The target was a bacterial SnoaL-like domain-containing protein: MALTEQKFKTWLSAYGRAWEARDGTAFAKLFADNALYYWTPFAEPKKGPAEIAAAFLAASNGQREIDFGARVLYVQAQLGAAHWSCAFTRARTGRRVHLDGVLVVQFDDGGKALSLREWWHTDER

The starting design was a 66-residue minibinder: SKEKRKKLYRGILAGLDNQLDAVDAGEAKAKKSGKLTPKVKRKFDRATQEINEAMGKVSYALQLLN

Predicted complex (target, then binder):
Amino acid sequence: MALTEQKFKTWLSAYGRAWEARDGTAFAKLFADNALYYWTPFAEPKKGPAEIAAAFLAASNGQREIDFGARVLYVQAQLGAAHWSCAFTRARTGRRVHLDGVLVVQFDDGGKALSLREWWHTDER
Amino acid sequence: SKEKRKKLYRGILAGLDNQLDAVDAGEAKAKKSGKLTPKVKRKFDRATQEINEAMGKVSYALQLLN
């Protein structure tokens, strides 16, 4: 079934809630069994829900007061693109970090991400 | 038991967090002494990445026990 803007917004909301709670099991459920997550264009992708969730928990370690937002840019067929932002405090330093980026997700028929590519910049105060 | 495994994983995470503190301290010392070249910084960044990756795996295993 084709992706809709509302289905993509629902998925993005779940993605944001999992990050805000640093909930690896909720994060894992967003991905298909054979999902590829391209964290950065420079490295091999994370493969499958368990590896993706472990990488998510590694990256979000020590993040507090996490505030995620996203805006749908494009939906066609099984593909969605979004502008997203995330702000958090590093527990170790107390500094506020802002991430601003774009993600592109290709979905399977069950609404799980088959691939996720992201590009982002960081600003830390 | 489930509770014994949770306790083990929390202990492993505490140990990994201590290693991360040690890496951070080493990096800070190198920076203060003017020895934090780009090459040396990449070595510290790799160590931090490896520790965080291990922490992520154990954290996920712990969350699966909830």

The site was a largely helical surface of the target, rich in small side chains and bordered by loops. From the binder's second helix, Tyr60 lay against target Gly24, Ala28, Ala50, Ala53 and Leu57, Ser59 rested on Leu57, and Gln63 hydrogen-bonded to the target's backbone. From the first helix, Asp17, Asp21 and Asp24 formed salt bridges with target Arg92. All structures and binding effects here were computed, and would need experiments to confirm them.

## Candidate 1: G56L

With G56L, the binder was predicted to bind far worse than the starting design. Gly56 had grazed target Ala54, Leu57 and Ala58, and with leucine there, no reliable complex emerged. Glycine lets a helix approach a surface closely, so there was probably little room for a side chain.

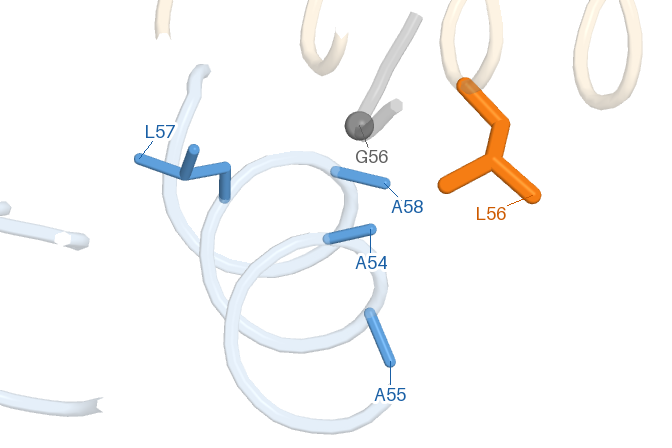
G56L beside target Ala54, Leu57 and Ala58, with the old residue in gray, the new one in orange and the target in blue. Throughout, dashed lines are the polar contacts of just the one model drawn; the text counts only contacts that most of the models share.

## Candidate 2: G56W and Y60M

The pair G56W and Y60M was also predicted to bind far worse, leaving the binder's placement uncertain. Tryptophan may have crowded the close approach at position 56, while methionine removed the ring lying across the target's alanines. This candidate could not separate the two effects.

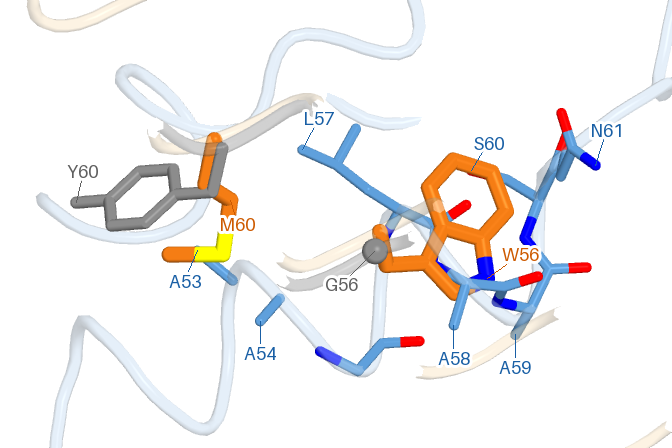
G56W and Y60M overlaid on the earlier pose, near target Ala53, Ala54, Leu57 and Ala58.

## Candidate 3: Y60W

Predicted binding became far worse with Y60W. Tyrosine had fitted among target Gly24, Ala28, Ala50, Ala53 and Leu57, but tryptophan gave no dependable pose. Being aromatic was apparently not enough, perhaps because the larger ring did not match this patch.

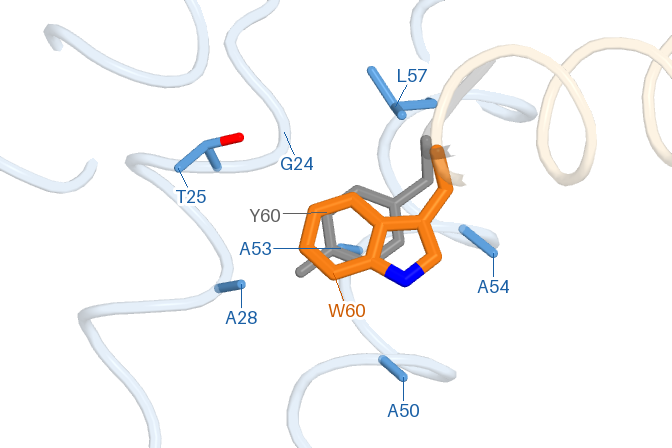
Y60W among target Gly24, Ala28, Ala50, Ala53 and Leu57.

## Candidate 4: N52D and A61K

Together, N52D and A61K were predicted to bind better, and this became the working design. Binder Asn52 had only brushed target Ala58 and Asn61, whereas Asp52 hydrogen-bonded to Asn61. A carboxylate is a good acceptor for an amide NH, which could explain the gain. Binder position 61 made no persistent target contact as alanine or lysine, but an indirect contribution could not be excluded.

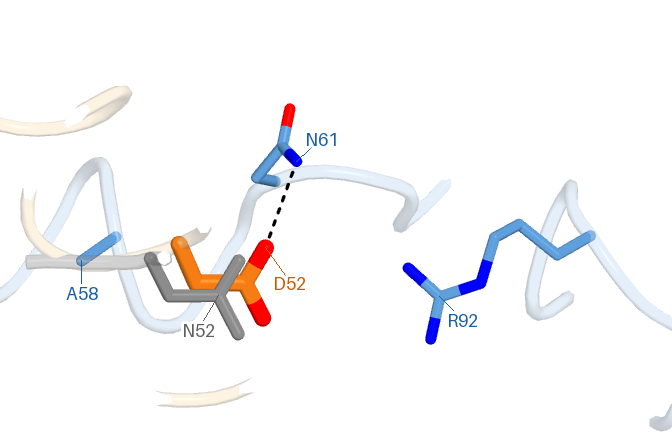
N52D with target Ala58, Asn61 and Arg92.

## Candidate 5: Q63M

The Q63M candidate was predicted to bind far worse than the working design. Gln63 had hydrogen-bonded to the backbone of target Arg22, Gly24 and Thr25 while resting against Leu57. Methionine has similar reach but no amide to make those bonds, which probably explained why no convincing complex formed.

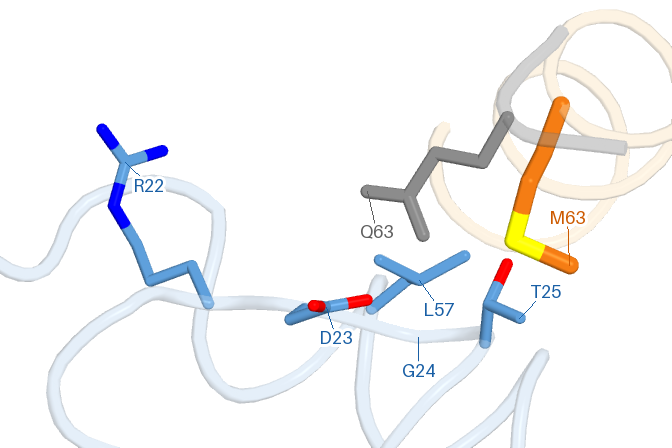
Q63M near target Arg22, Gly24, Thr25 and Leu57.

## Candidate 6: Q63I

Q63I likewise gave far worse predicted binding, with no settled pose. Isoleucine might have suited target Leu57, but it is shorter, branched and unable to replace glutamine's hydrogen bonds. The position seemed to need polar chemistry more than hydrophobic surface.

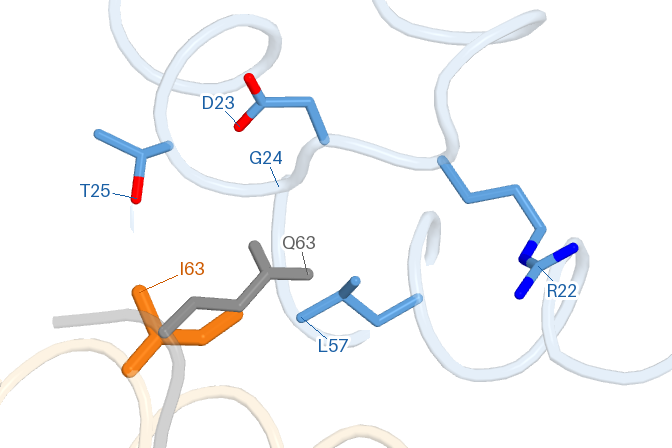
Q63I near target Arg22, Gly24, Thr25 and Leu57.

## Candidate 7: D24N and L64A

Combining D24N with L64A was predicted to make binding far worse, and the binder could not be placed reliably. Asp24 had lain against target Arg92 in a salt bridge, and asparagine kept the shape while losing the charge. Leu64 had only skimmed target Thr25. The lost charge was a plausible cause, though neither edit was isolated.

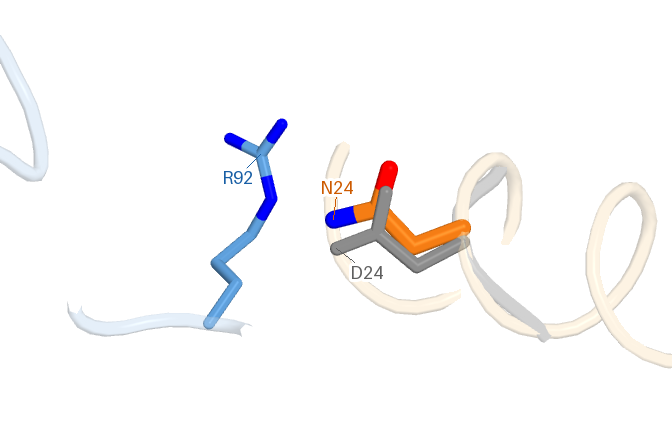
D24N overlaid on the earlier pose, beside target Arg92.

## Candidate 8: Y60D

With Y60D, predicted binding was far worse and no trustworthy pose remained. Aspartate lacked the broad face that tyrosine had laid against the target's glycine, alanines and leucine. Burying a charge on that nonpolar patch would probably have been costly as well.

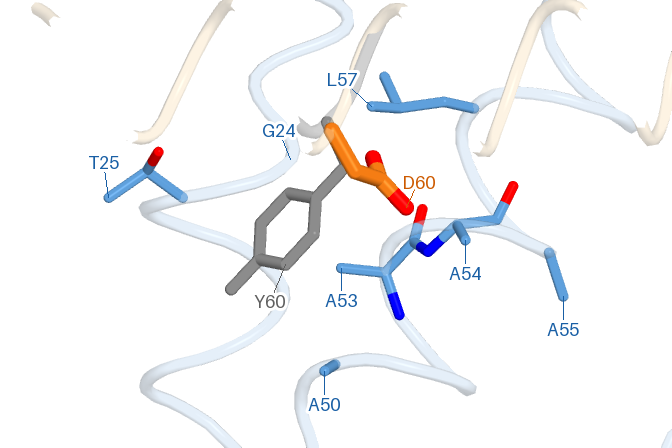
Y60D overlaid on the earlier pose, near target Gly24, Ala50, Ala53 and Leu57.

## Candidate 9: L64M

The L64M candidate was predicted to bind worse. Methionine made the same marginal contact with target Thr25 that leucine had, so the contacts did not explain the decline.

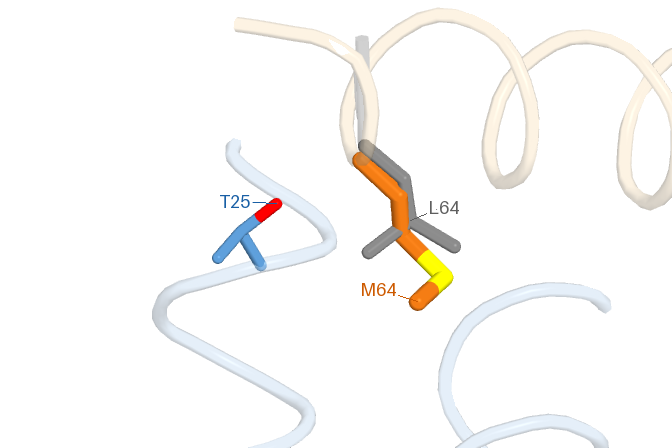
L64M beside target Thr25.

## Candidate 10: G56S

G56S left the binder predicted to bind far worse. Even serine, a small addition where glycine had skirted target Ala54, Leu57 and Ala58, gave no credible complex. Taken with the leucine result, this suggested a gap too tight for a side chain, whether polar or nonpolar.

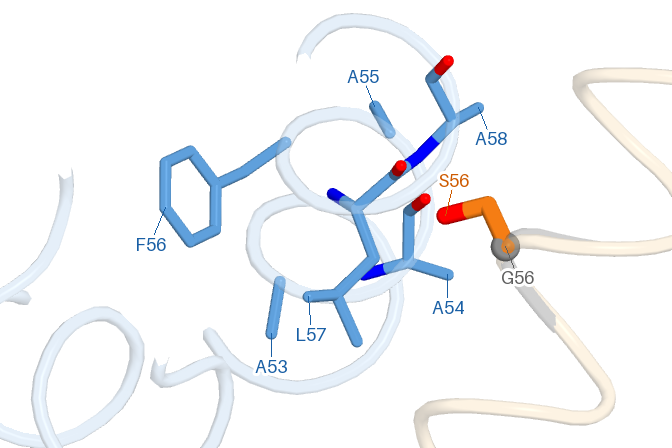
G56S overlaid on the earlier pose, near target Ala54, Leu57 and Ala58.

## Candidate 11: D24W and D52N

Binding was predicted to be far worse with D24W and D52N, and the pose became uncertain. The edits removed the carboxylates that had engaged target Arg92 and Asn61. Because asparagine at 52 had been compatible with the starting complex, the bulky, uncharged Trp24 was the likelier cause, although this remained an inference.

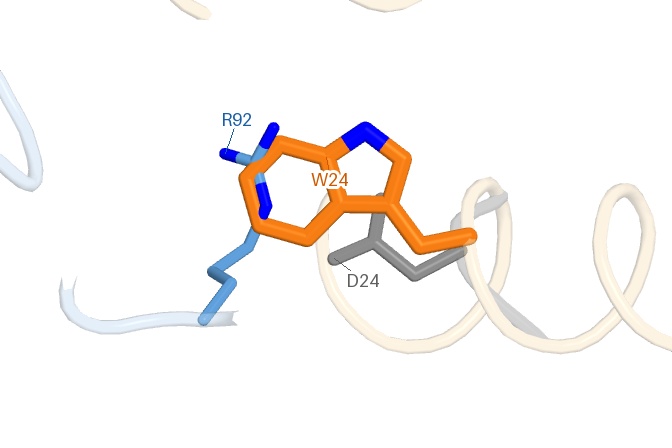
D24W overlaid on the earlier pose, beside target Arg92.

## Candidate 12: Y60M

On its own, Y60M was predicted to bind far worse. Methionine is hydrophobic, yet it yielded no dependable complex in place of tyrosine's contacts with target Leu57 and the surrounding small residues. With tryptophan and aspartate also disfavored, the patch appeared to need a flat ring of about tyrosine's size. This edit might therefore have been enough to account for candidate 2.

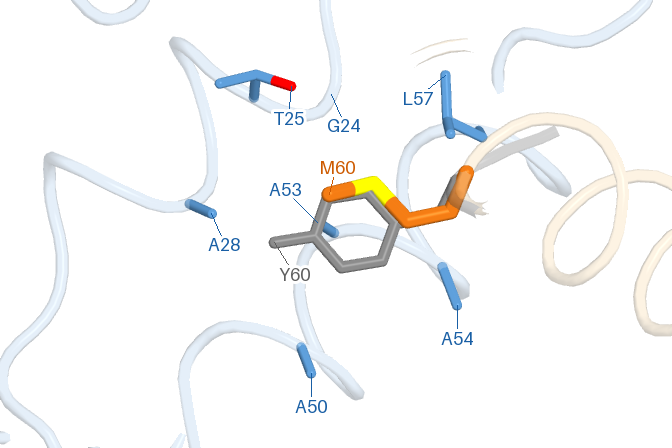
Y60M among target Gly24, Ala28, Ala50, Ala53 and Leu57.

## Candidate 13: E53V and Q63V

The candidate carrying E53V and Q63V was predicted to bind far worse and had no well-defined pose. Glu53 had only grazed target Ala58, whereas Gln63 had been bonded to the target's backbone. The earlier edits at 63 pointed to the lost amide, but valine at 53 may have contributed, since it tends to destabilize helices.

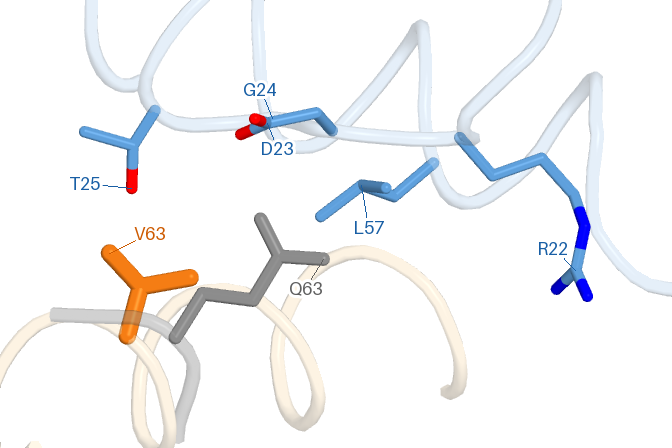
Q63V overlaid on the earlier pose, near target Arg22, Gly24, Thr25 and Leu57.

## Candidate 14: S59N

With S59N, the binder was predicted to bind better, and the edit joined N52D and A61K in the working design. Serine had sat against target Leu57, while asparagine made only glancing contact with it. No new interaction appeared, so the contacts left the improvement unexplained.

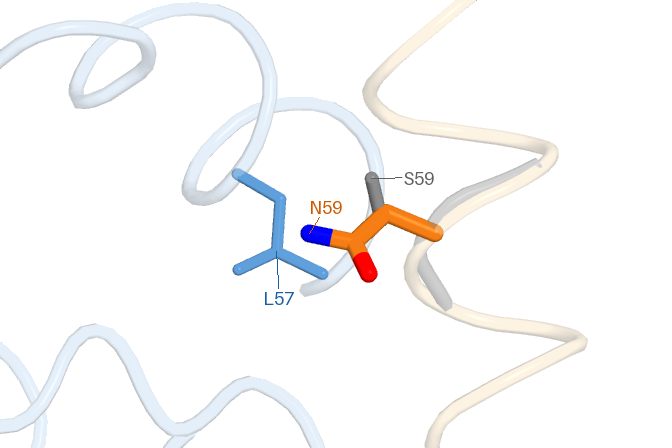
S59N beside target Leu57.

## Candidate 15: D24E

D24E was predicted to bind worse than the new working design. Glutamate kept both the packing and the salt bridge with target Arg92, so no lost contact accounted for this. Its extra methylene may have made the pairing less well positioned or more costly to hold still.

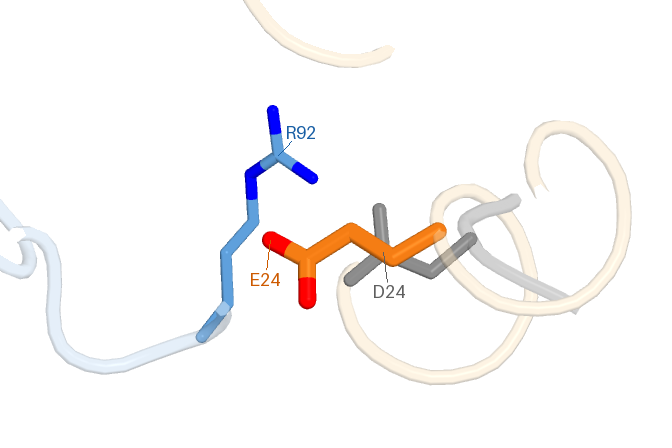
D24E beside target Arg92.

## Candidate 16: D52H

Predicted binding was far worse after D52H, and no reliable complex was found. Asp52 had hydrogen-bonded to target Asn61. Histidine can also form hydrogen bonds, but its ring is bulkier and lacks the negative charge, so it probably could not reproduce that fit.

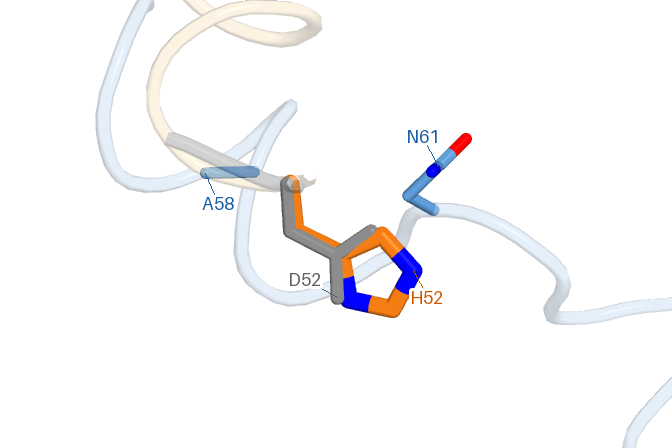
D52H overlaid on the earlier pose, near target Ala58 and Asn61.

## The final design and what the target favored

The best design was candidate 14, carrying N52D, S59N and A61K. It was predicted to bind far better than the start, with a confidently modelled interface in which the unedited binder Met55 also lay against target Asn61.

Its sequence was: SKEKRKKLYRGILAGLDNQLDAVDAGEAKAKKSGKLTPKVKRKFDRATQEIDEAMGKVNYKLQLLN

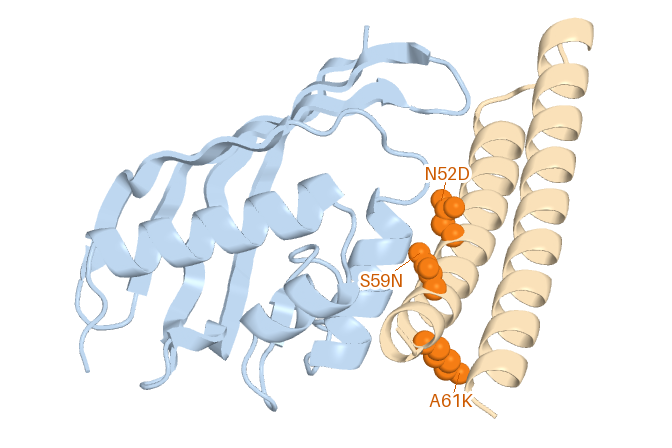
The final complex, with the target in pale blue, the binder in pale orange and the side chains changed from the start as orange spheres.

The predictions favored a close fit along the binder's second helix: glycine at 56 where the surfaces nearly met, tyrosine at 60 on the alanine-rich patch beside target Leu57, and glutamine at 63 to hydrogen-bond with the backbone of target Arg22, Gly24 and Thr25. On the first helix, they favored acidic residues around target Arg92, with aspartate preferred to glutamate at 24. Binder Asp17 and Asp21 kept their salt bridges but were never varied.

Around this core, the predictions favored aspartate at 52 facing target Asn61, though its gain came together with Lys61. They also preferred asparagine to serine at 59 and leucine to methionine at 64, for reasons the contacts did not reveal. They argued against adding a side chain at 56, replacing the tyrosine at 60, putting a hydrophobic residue at 63 or histidine at 52, and probably against removing the charge at 24.